# Fitting a Minibinder to a GGDEF Domain, Edit by Edit

The target is a GGDEF domain-containing protein from the bacterium *Holdemanella*; GGDEF domains are best known for making the bacterial signal molecule cyclic di-GMP. The binder is a 68-residue minibinder built from two helices followed by a short strand. Both the structures and the verdicts on each change come from computation, not from experiments, so whether any of these designs really binds is unknown.

Target sequence: MTGILNRRSREKMIERVLNNKVSGMMCLVDCDKFKSINDMYGHMAGDEVIVAIAHTLQKSCRDKDVVMRLGGDEFVLFIPGVTERKCANAFFKRLFENLKQIQIESIKDHPIIMSLGACIYDGKEELTFDELYCRADMAMYQSKKVEGYSATIYKKK

Starting design: PPPPSALSPAARRERRAQLRAVFRVLKDFIDNGPPDLSREEAKALRRALGFMLEILLNGSEPDFETIR

The two are predicted to dock like this:
Amino acid sequence: MTGILNRRSREKMIERVLNNKVSGMMCLVDCDKFKSINDMYGHMAGDEVIVAIAHTLQKSCRDKDVVMRLGGDEFVLFIPGVTERKCANAFFKRLFENLKQIQIESIKDHPIIMSLGACIYDGKEELTFDELYCRADMAMYQSKKVEGYSATIYKKK
Amino acid sequence: PPPPSALSPAARRERRAQLRAVFRVLKDFIDNGPPDLSREEAKALRRALGFMLEILLNGSEPDFETIR
């Protein structure tokens, strides 16, 4: 499949946003224990989960938002204009509610749990895509330490 | 070695550029590297590399705020 090609096109879109100093929030979304879903229910079930997550993310985002699949069960969002903690929290709550509604017949006995990690970009710091991604990924790692749905925002000390 | 905050502004910029260059080389190796590196191993290495870069550039561990 052309997932890598789509990733490259989307990465360039996000790099252009950063080069133009557009403020906003990068958010990583990852399905907890996705390998277990594939192991227990097969790769077709895993693909259904991926499709459901992708559709839900698209529905939860505006046309100006960027939604990108990195590969497997990892997604990157860039949400222009979300630069305040309370706006970020409102977005997370809405996204959680939408993600919790995913129901897949083939794995109906297995909960789909997502972890989110985010970094707000102020439009001023010189950052590459990879650097912003790493900050959001460190935040997502903190979310993975908590059972159930959680979102973590990176804060520069 | 002295902490990053002890360097002149110019020296800090040069150090940041050097660390970013090293990070890019190592990340590219992980992303395009050995065939026996699993997806999970590559992900863990990228996370560790990113964490190291953040500490080296900013001199301390980042902070976080988690919401359930």
């Amino acid at each position: 499949m052309t997932g890598i090609l789509n990733r490259r096109s989307r990465e360039k879109m996000i790099e252009r946003v950063l080069n133009n100093k557009v403020s906003g929030m990068m958010c990583l979304v990852d399905c907890d224990k996705f390998k277990s879903i594939n192991d227990m229910y097969g790769h077709m079930a895993g693909d259904e989960v991926i499709v459901a997550i992708a559709h839900t993310l698209q529905k939860s985002c505006r046309d100006k938002d960027v939604v990108m699949r990195l590969g497997g069960d990892e997604f990157v969002l860039f949400i222009p204009g979300v630069t305040e903690r309370k706006c970020a929290n409102a977005f997370f709550k809405r996204l959680f509610e939408n993600l919790k509604q995913i129901q897949i017949e083939s794995i109906k006995d297995h909960p789909i749990i997502m972890s989110l990690g985010a970094c707000i970009y102020d439009g001023k710091e010189e950052l590459t895509f990879d650097e912003l991604y790493c900050r959001a990924d460190m935040a997502m790692y903190q979310s993975k330490k908590v059972e159930g749905y959680s979102a973590t925002i990176y804060k520069k000390k | 070695p002295p902490p990053p905050s002890a360097l002149s502004p110019a020296a800090r910029r040069e150090r940041r550029a050097q660390l970013r260059a090293v990070f890019r080389v190592l990340k590219d190796f992980i992303d395009n590297g050995p065939p026996d590196l699993s997806r999970e191993e590559a992900k863990a290495l990228r996370r560790a590399l990113g964490f190291m870069l953040e500490i080296l550039l900013n001199g301390s561990e980042p902070d976080f705020e988690t919401i359930r």

In the starting model, the binder's first helix lays R20, R24 and K27 against the acidic target residues D130 and E131, with F23 against C134. Its second helix brings three more basic residues, R39, K43 and R47, to the target's E74, D30 and D137. Further along that helix, F51 rests on M138, and E54 pairs with R135 and Y154. The binder's strand then runs beside a target strand, sharing backbone hydrogen bonds with it, while F64 sits among M138, A139, Q142, T152 and Y154. The edits below are tried in order, each on the best design so far, called the template.

1. What happens when two basic residues on the second helix trade identities, K43R + R46K? The variant is predicted to improve binding. In the starting design, K43 forms a salt bridge with the target's D30 and lies against E74, while R46 has no lasting contact. In the variant, R43 forms salt bridges with D30, E74 and D137, and K46 comes only marginally near C134. Arginine's larger charged group probably suits this acidic cluster, though the two edits were not separated. Both are carried forward.

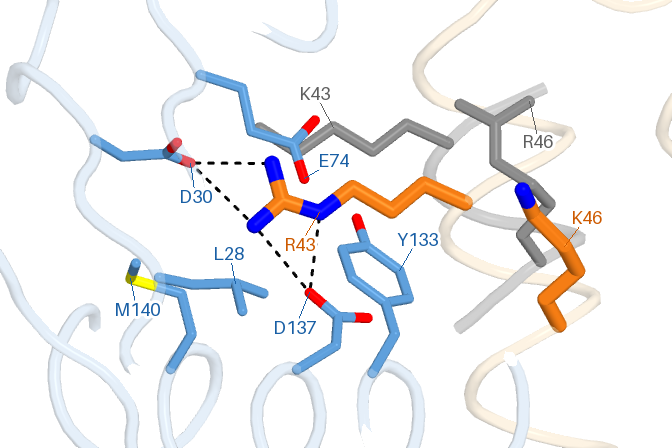
Close-up of K43R + R46K, with the old side chains in gray, the new ones in orange and target residues, including D30, E74 and D137, in blue. These views use one predicted model apiece and draw its polar contacts as dashes; the text counts only contacts that most of the models share.

2. Can the first helix take a polar residue in place of an aromatic one, F23N? This edit is computed to be strongly unfavorable. F23 faces the target near E131 and C134, although in the current template it makes no steady contact there. With N23, the modelling no longer gives a trustworthy placement of the binder, so there are no new contacts to compare. Losing a large hydrophobic side chain may be the cause, but the contacts alone don't show it. The template keeps F23.

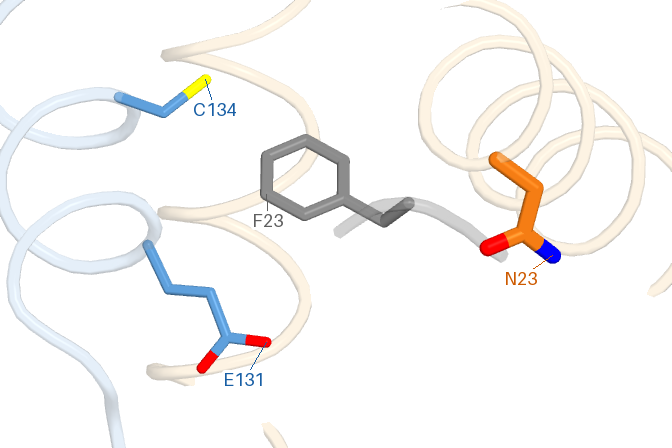
Close-up of F23N, laid onto the earlier design's pose, with target residues E131 and C134.

3. What if the charge on the binder's strand is reversed, E65R? Binding is predicted to be impaired. E65 forms a salt bridge with the target's R85, and its backbone hydrogen-bonds with that of I153. R65 keeps the backbone bond and still lies against R85, but it now places a positive charge near both R85 and K155. Repulsion between like charges is the likely reason. E65 stays.

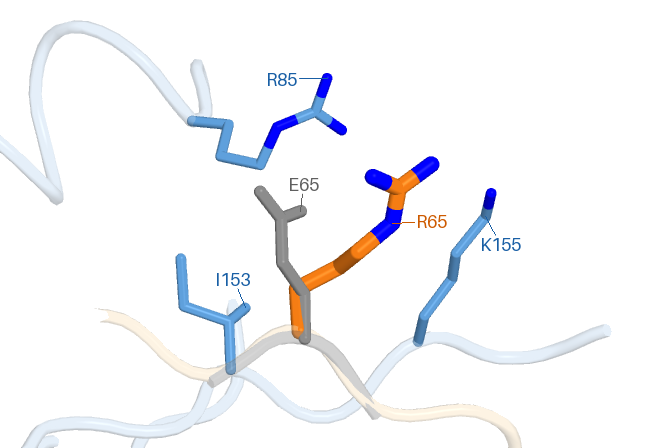
Close-up of E65R, with target residues R85, I153 and K155.

4. Can proline stand in for the phenylalanine at the start of the strand, F64P? The edit is computed to be highly unfavorable. F64 is the strand's main hydrophobic anchor, touching M138, A139, Q142, T152 and Y154 on the target. P64 leaves the model without a reliable bound arrangement. Proline is smaller and lacks the aromatic ring, so it probably cannot fill the same space. The template is unchanged.

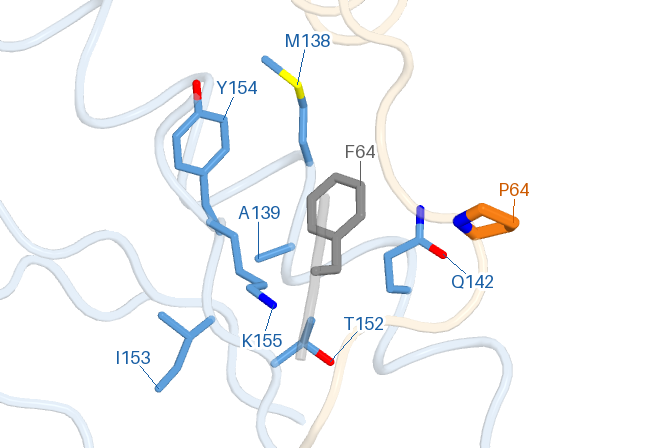
Close-up of F64P, laid onto the earlier design's pose, with target residues including M138, Q142, T152 and Y154.

5. How do three adjustments to hydrophobic residues fare together, F23L + F29Y + F51Y? As a set, they are predicted to impair binding. On the first helix, L23 only grazes E131, and position 29 has no steady target contact before or after. On the second helix, Y51 rests on M138 just as F51 did. The contacts therefore give no clear explanation, and the loss can't be assigned to any one edit. None of the three is kept.

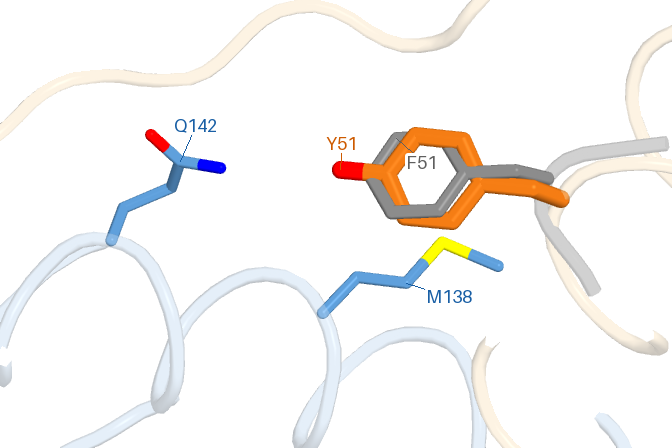
Close-up of F51Y, with target residues M138 and Q142.

6. Does the strand need a charge at position 65, or will an aromatic ring do, E65F? The variant is computed to be neither favorable nor unfavorable, coming out level with the template. The salt bridge from E65 to the target's R85 disappears, but F65 lies against R85 and keeps the backbone hydrogen bond with I153. Contact between the ring and the arginine side chain may make up for the lost charge pair. With no gain, the template keeps E65.

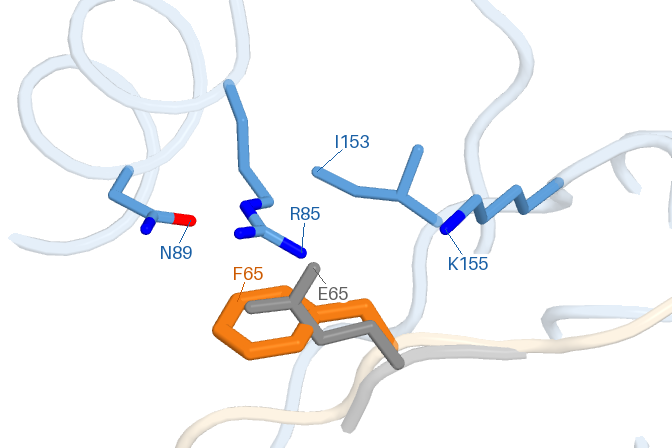
Close-up of E65F, with target residues R85, N89, I153 and K155.

7. Is the shape of glutamate enough at position 54 without its charge, E54Q? The edit is computed to be unfavorable. E54, on the second helix, forms a salt bridge with the target's R135, hydrogen-bonds to Y154 and touches M138. Q54 retains the hydrogen bond and some contact with R135, but loses the salt bridge and the M138 contact. Elsewhere, the binder's K46 moves near the target's R7, another positive charge. Glutamine is nearly the same size as glutamate, so the missing negative charge is the likeliest cause. E54 remains.

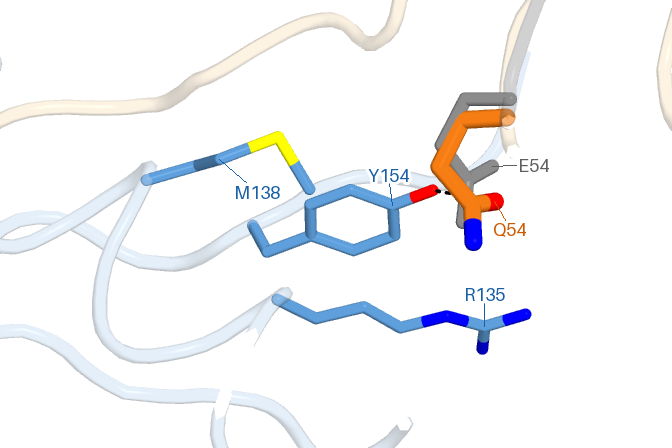
Close-up of E54Q, with target residues R135, M138 and Y154.

8. What does a set of edits spanning the second helix and the binder's final residue do, L49V + F51Y + R68Q? Together, they are predicted to improve binding. V49 has no steady target contact, as with L49, and Y51 keeps the contact with M138. The clearest local change is at the end of the chain: R68 touched only V146, whereas Q68 also reaches S150 and hydrogen-bonds to the backbone of E147. R43 also gains a hydrogen bond to Y133. The new polar contacts may help, but the edits were never tested singly. All three enter the template.

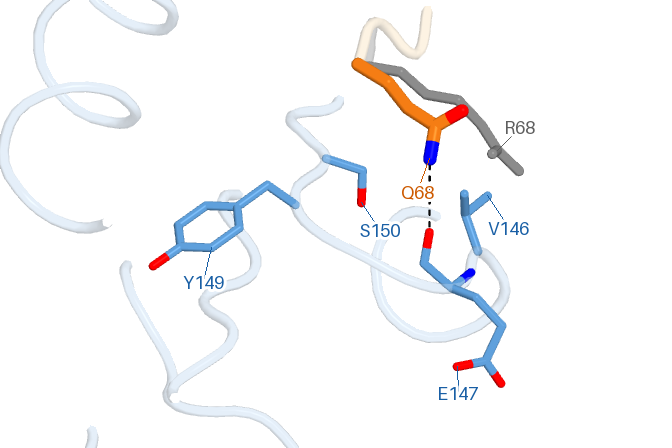
Close-up of R68Q, with target residues V146, E147, Y149 and S150.

9. Could a polar side chain of moderate length replace the strand's phenylalanine, F64Q? This change is predicted to impair binding severely. F64 still sits among M138, A139, Q142, T152 and Y154 in the template, and Q64 yields no dependable placement in that site. Glutamine brings polarity where the target offers a largely hydrophobic setting, which probably counts against it. F64 is retained.

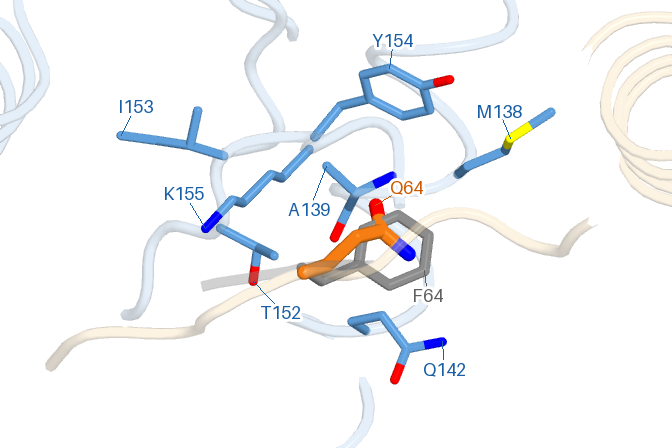
Close-up of F64Q, with target residues including M138, A139, Q142, T152 and Y154.

10. What comes of pairing a new aromatic residue on the first helix with a longer acid in the loop before the strand, Q18F + D63E? The pair is computed to be favorable. F18 makes no steady target contact, and neither did Q18. At position 63, the backbone hydrogen bond with K155 persists, and E63 now also lies against that lysine. Elsewhere, F23 settles on C134, while R43 loses its hydrogen bond to Y133. Glutamate's extra length may explain the added K155 contact, but not which edit brings the benefit. Both are carried forward.

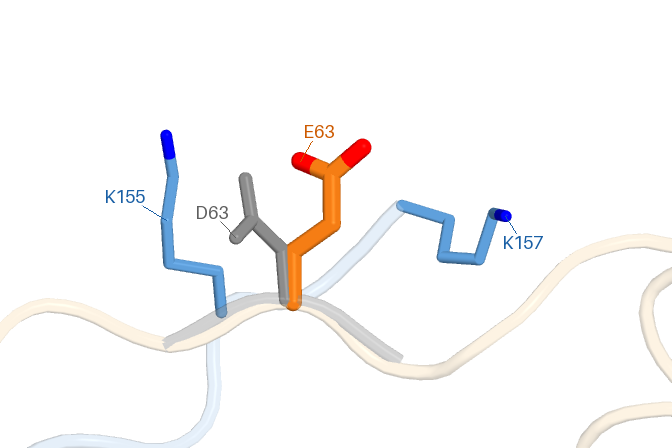
Close-up of D63E, with target residues K155 and K157.

11. Can two contact residues be trimmed at once, with a shorter acid and a branched aliphatic side chain, E54D + F64I? The variant is predicted to bind far less well. In the template, E54 pairs with R135 and Y154, and F64 fills the site around M138, A139, Q142, T152 and Y154. With both replaced, no credible bound model emerges. Each new side chain is smaller than the old one, which may leave contacts unmade, but the blame can't be divided. The template stands.

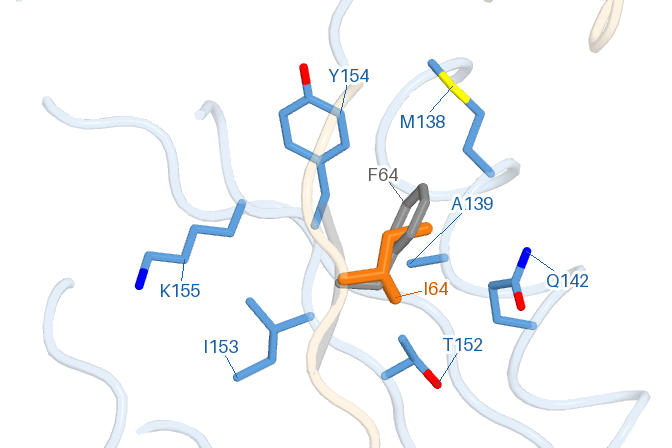
Close-up of F64I, with target residues including M138, A139, Q142, T152 and Y154.

12. Can hydrogen bonding replace a charge pair in the middle of the second helix, R47Q? The edit is computed to be very unfavorable. R47 forms a salt bridge with the target's D137 and lies along M138 and Y141. Q47 hydrogen-bonds to D137, both side chain and backbone, and still touches M138 and Y141, so the site isn't empty. What it lacks is the positive charge opposite D137, the probable local reason. The first helix also loses contacts, including the salt bridge from R16 to E125. R47 stays.

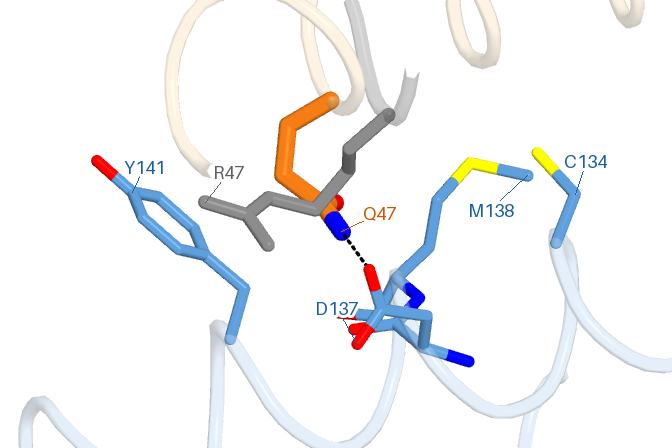
Close-up of R47Q, with target residues C134, D137, M138 and Y141.

13. Does a lysine away from the contact surface matter, A42K? It is predicted to improve binding. Position 42 is on the second helix, and neither A42 nor K42 has a steady target contact. The one recorded change at the interface is next door, where R43 regains its hydrogen bond to the target's Y133. That may contribute, but the contacts don't show how the lysine would bring it about. K42 joins the template.

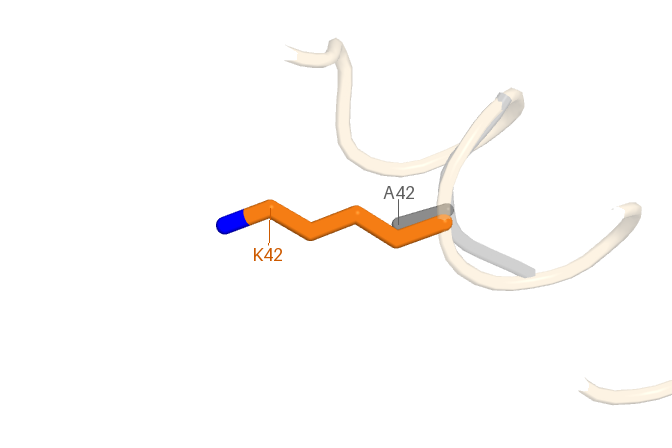
Close-up of A42K, with no target residue close enough to be drawn.

14. Would an aromatic residue serve at position 54, E54Y? The answer is unfavorable by computation. E54 combines a salt bridge to R135 with a hydrogen bond to Y154 and contact with M138. Y54 keeps only contact with Y154, and on the first helix R16 loses its hydrogen bond to the backbone of E126. A neutral ring can't replace glutamate's charge pair with R135, which is a likely reason for the drop. E54 is kept.

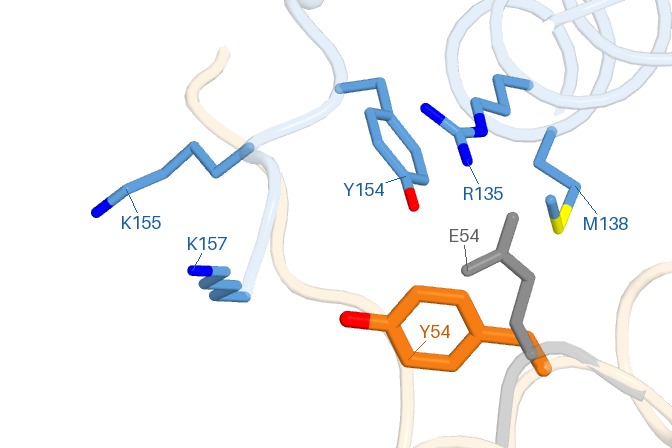
Close-up of E54Y, with target residues including R135, M138 and Y154.

15. Does one extra methyl group in the loop before the strand make a difference, S60T? Predicted binding is essentially unchanged. S60 has no steady contact with the target, and T60 comes only fleetingly close to K157. So small a contact would be expected to matter little. The template keeps S60.

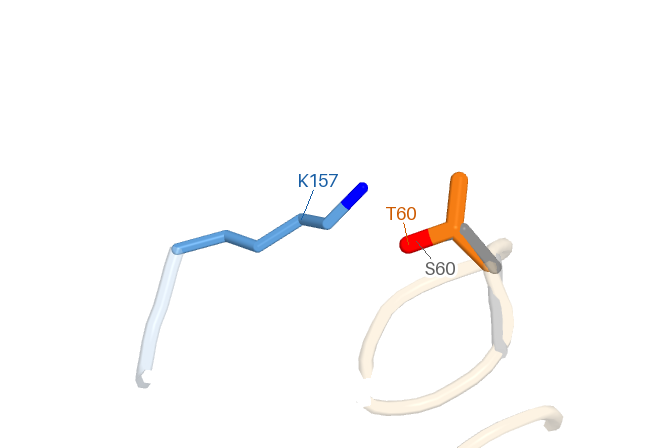
Close-up of S60T, with target residue K157.

16. What if two basic residues become aromatic while the strand loses a hydroxyl, K27W + R43F + T66A? This combination is predicted to impair binding badly. W27 gives up the salt bridge with D130 but spreads over D130, E131 and C134. F43 loses the salt bridges to D30, E74 and D137, keeping only contact with Y133. On the strand, A66 loses the hydrogen bond to T152. Replacing positive charge beside so many target acids is a plausible cause, but three edits changed together. None is adopted.

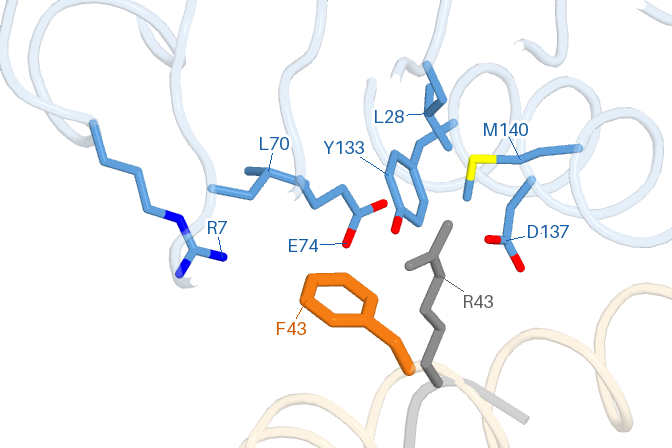
Close-up of R43F, with target residues including D30's neighbor L28, E74, Y133 and D137.

17. Can bulkier hydrophobic residues gain ground at three contact positions, E54I + E63W + I67F? Together, they are computed to be strongly unfavorable. I54 touches R135, M138 and Y154 but lacks the salt bridge and hydrogen bond of E54. W63 adds contact with K157, and F67 reaches K93 and F96 beyond I67's contacts with N89 and F92. The first helix, meanwhile, loses R16's salt bridge to E125. More hydrophobic contact evidently doesn't offset the rest, perhaps because charge pairs are lost, though no single edit can be blamed. The template is unchanged.

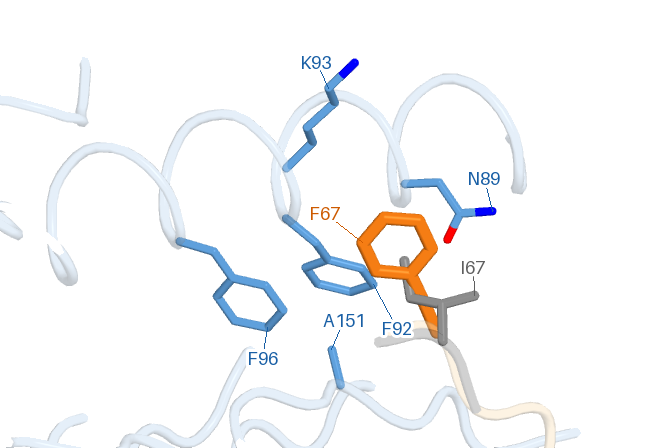
Close-up of I67F, with target residues N89, F92, K93, F96 and A151.

18. Does a ring with a hydroxyl suit position 65, E65Y? The variant is predicted to bind about as well as the template. Y65 exchanges the salt bridge with R85 for contact with both R85 and K155, and keeps the backbone hydrogen bond to I153. Nearby, E63 gains a salt bridge with K155, while Q68 loses its contact with S150. These gains and losses may roughly cancel. E65 stays in place.

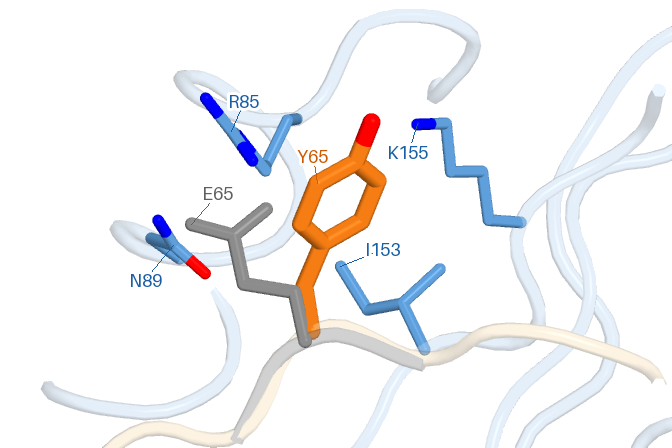
Close-up of E65Y, with target residues R85, N89, I153 and K155.

The best design overall is therefore the template that took in A42K. It carries K43R, R46K, L49V, F51Y, R68Q, Q18F, D63E and A42K, and is predicted to bind far better than the starting design.

Final design: PPPPSALSPAARRERRAFLRAVFRVLKDFIDNGPPDLSREEKRALKRAVGYMLEILLNGSEPEFETIQ

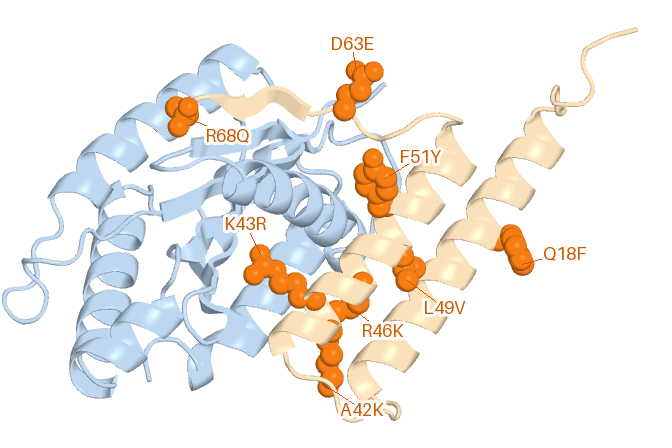
The whole final complex, with the target in pale blue, the binder in pale orange and the side chains that differ from the start as orange spheres.

## What this target wants from a binder

The predictions favor positive charge on the helices where the target is acidic. R47 opposite D137 is the clearest case, since even a glutamine that hydrogen-bonds there does far worse. R43, facing D30, E74 and D137, fits the same pattern, but it was always changed alongside other residues. R16, R20, K27 and R39 also meet acidic target residues; of these, only K27 was edited, and only within a losing set.

Position 54 calls for the reverse. Glutamate meets R135 and Y154, and both glutamine and tyrosine are predicted to be worse on their own. Aspartate and isoleucine appeared only in losing combinations.

On the strand, F64 is the anchor. Proline and glutamine each fare far worse there, and isoleucine failed alongside E54D. An aromatic side chain is the safe choice. Position 65 is more forgiving: glutamate, phenylalanine and tyrosine come out level, but arginine, near R85 and K155, should be avoided. On the first helix, F23 is best left hydrophobic and aromatic, since asparagine is far worse and leucine was part of a losing set.

Other lessons are softer. Q68 and E63 add contacts in favorable combinations, but neither was isolated. Y51 appears in one losing set and one winning set, so it can't be judged alone. K42 helps in the predictions without touching the target, a reminder that contacts don't explain everything. Above all, the predictions favor matching charge to charge and keeping F64 in its pocket over simply adding hydrophobic bulk.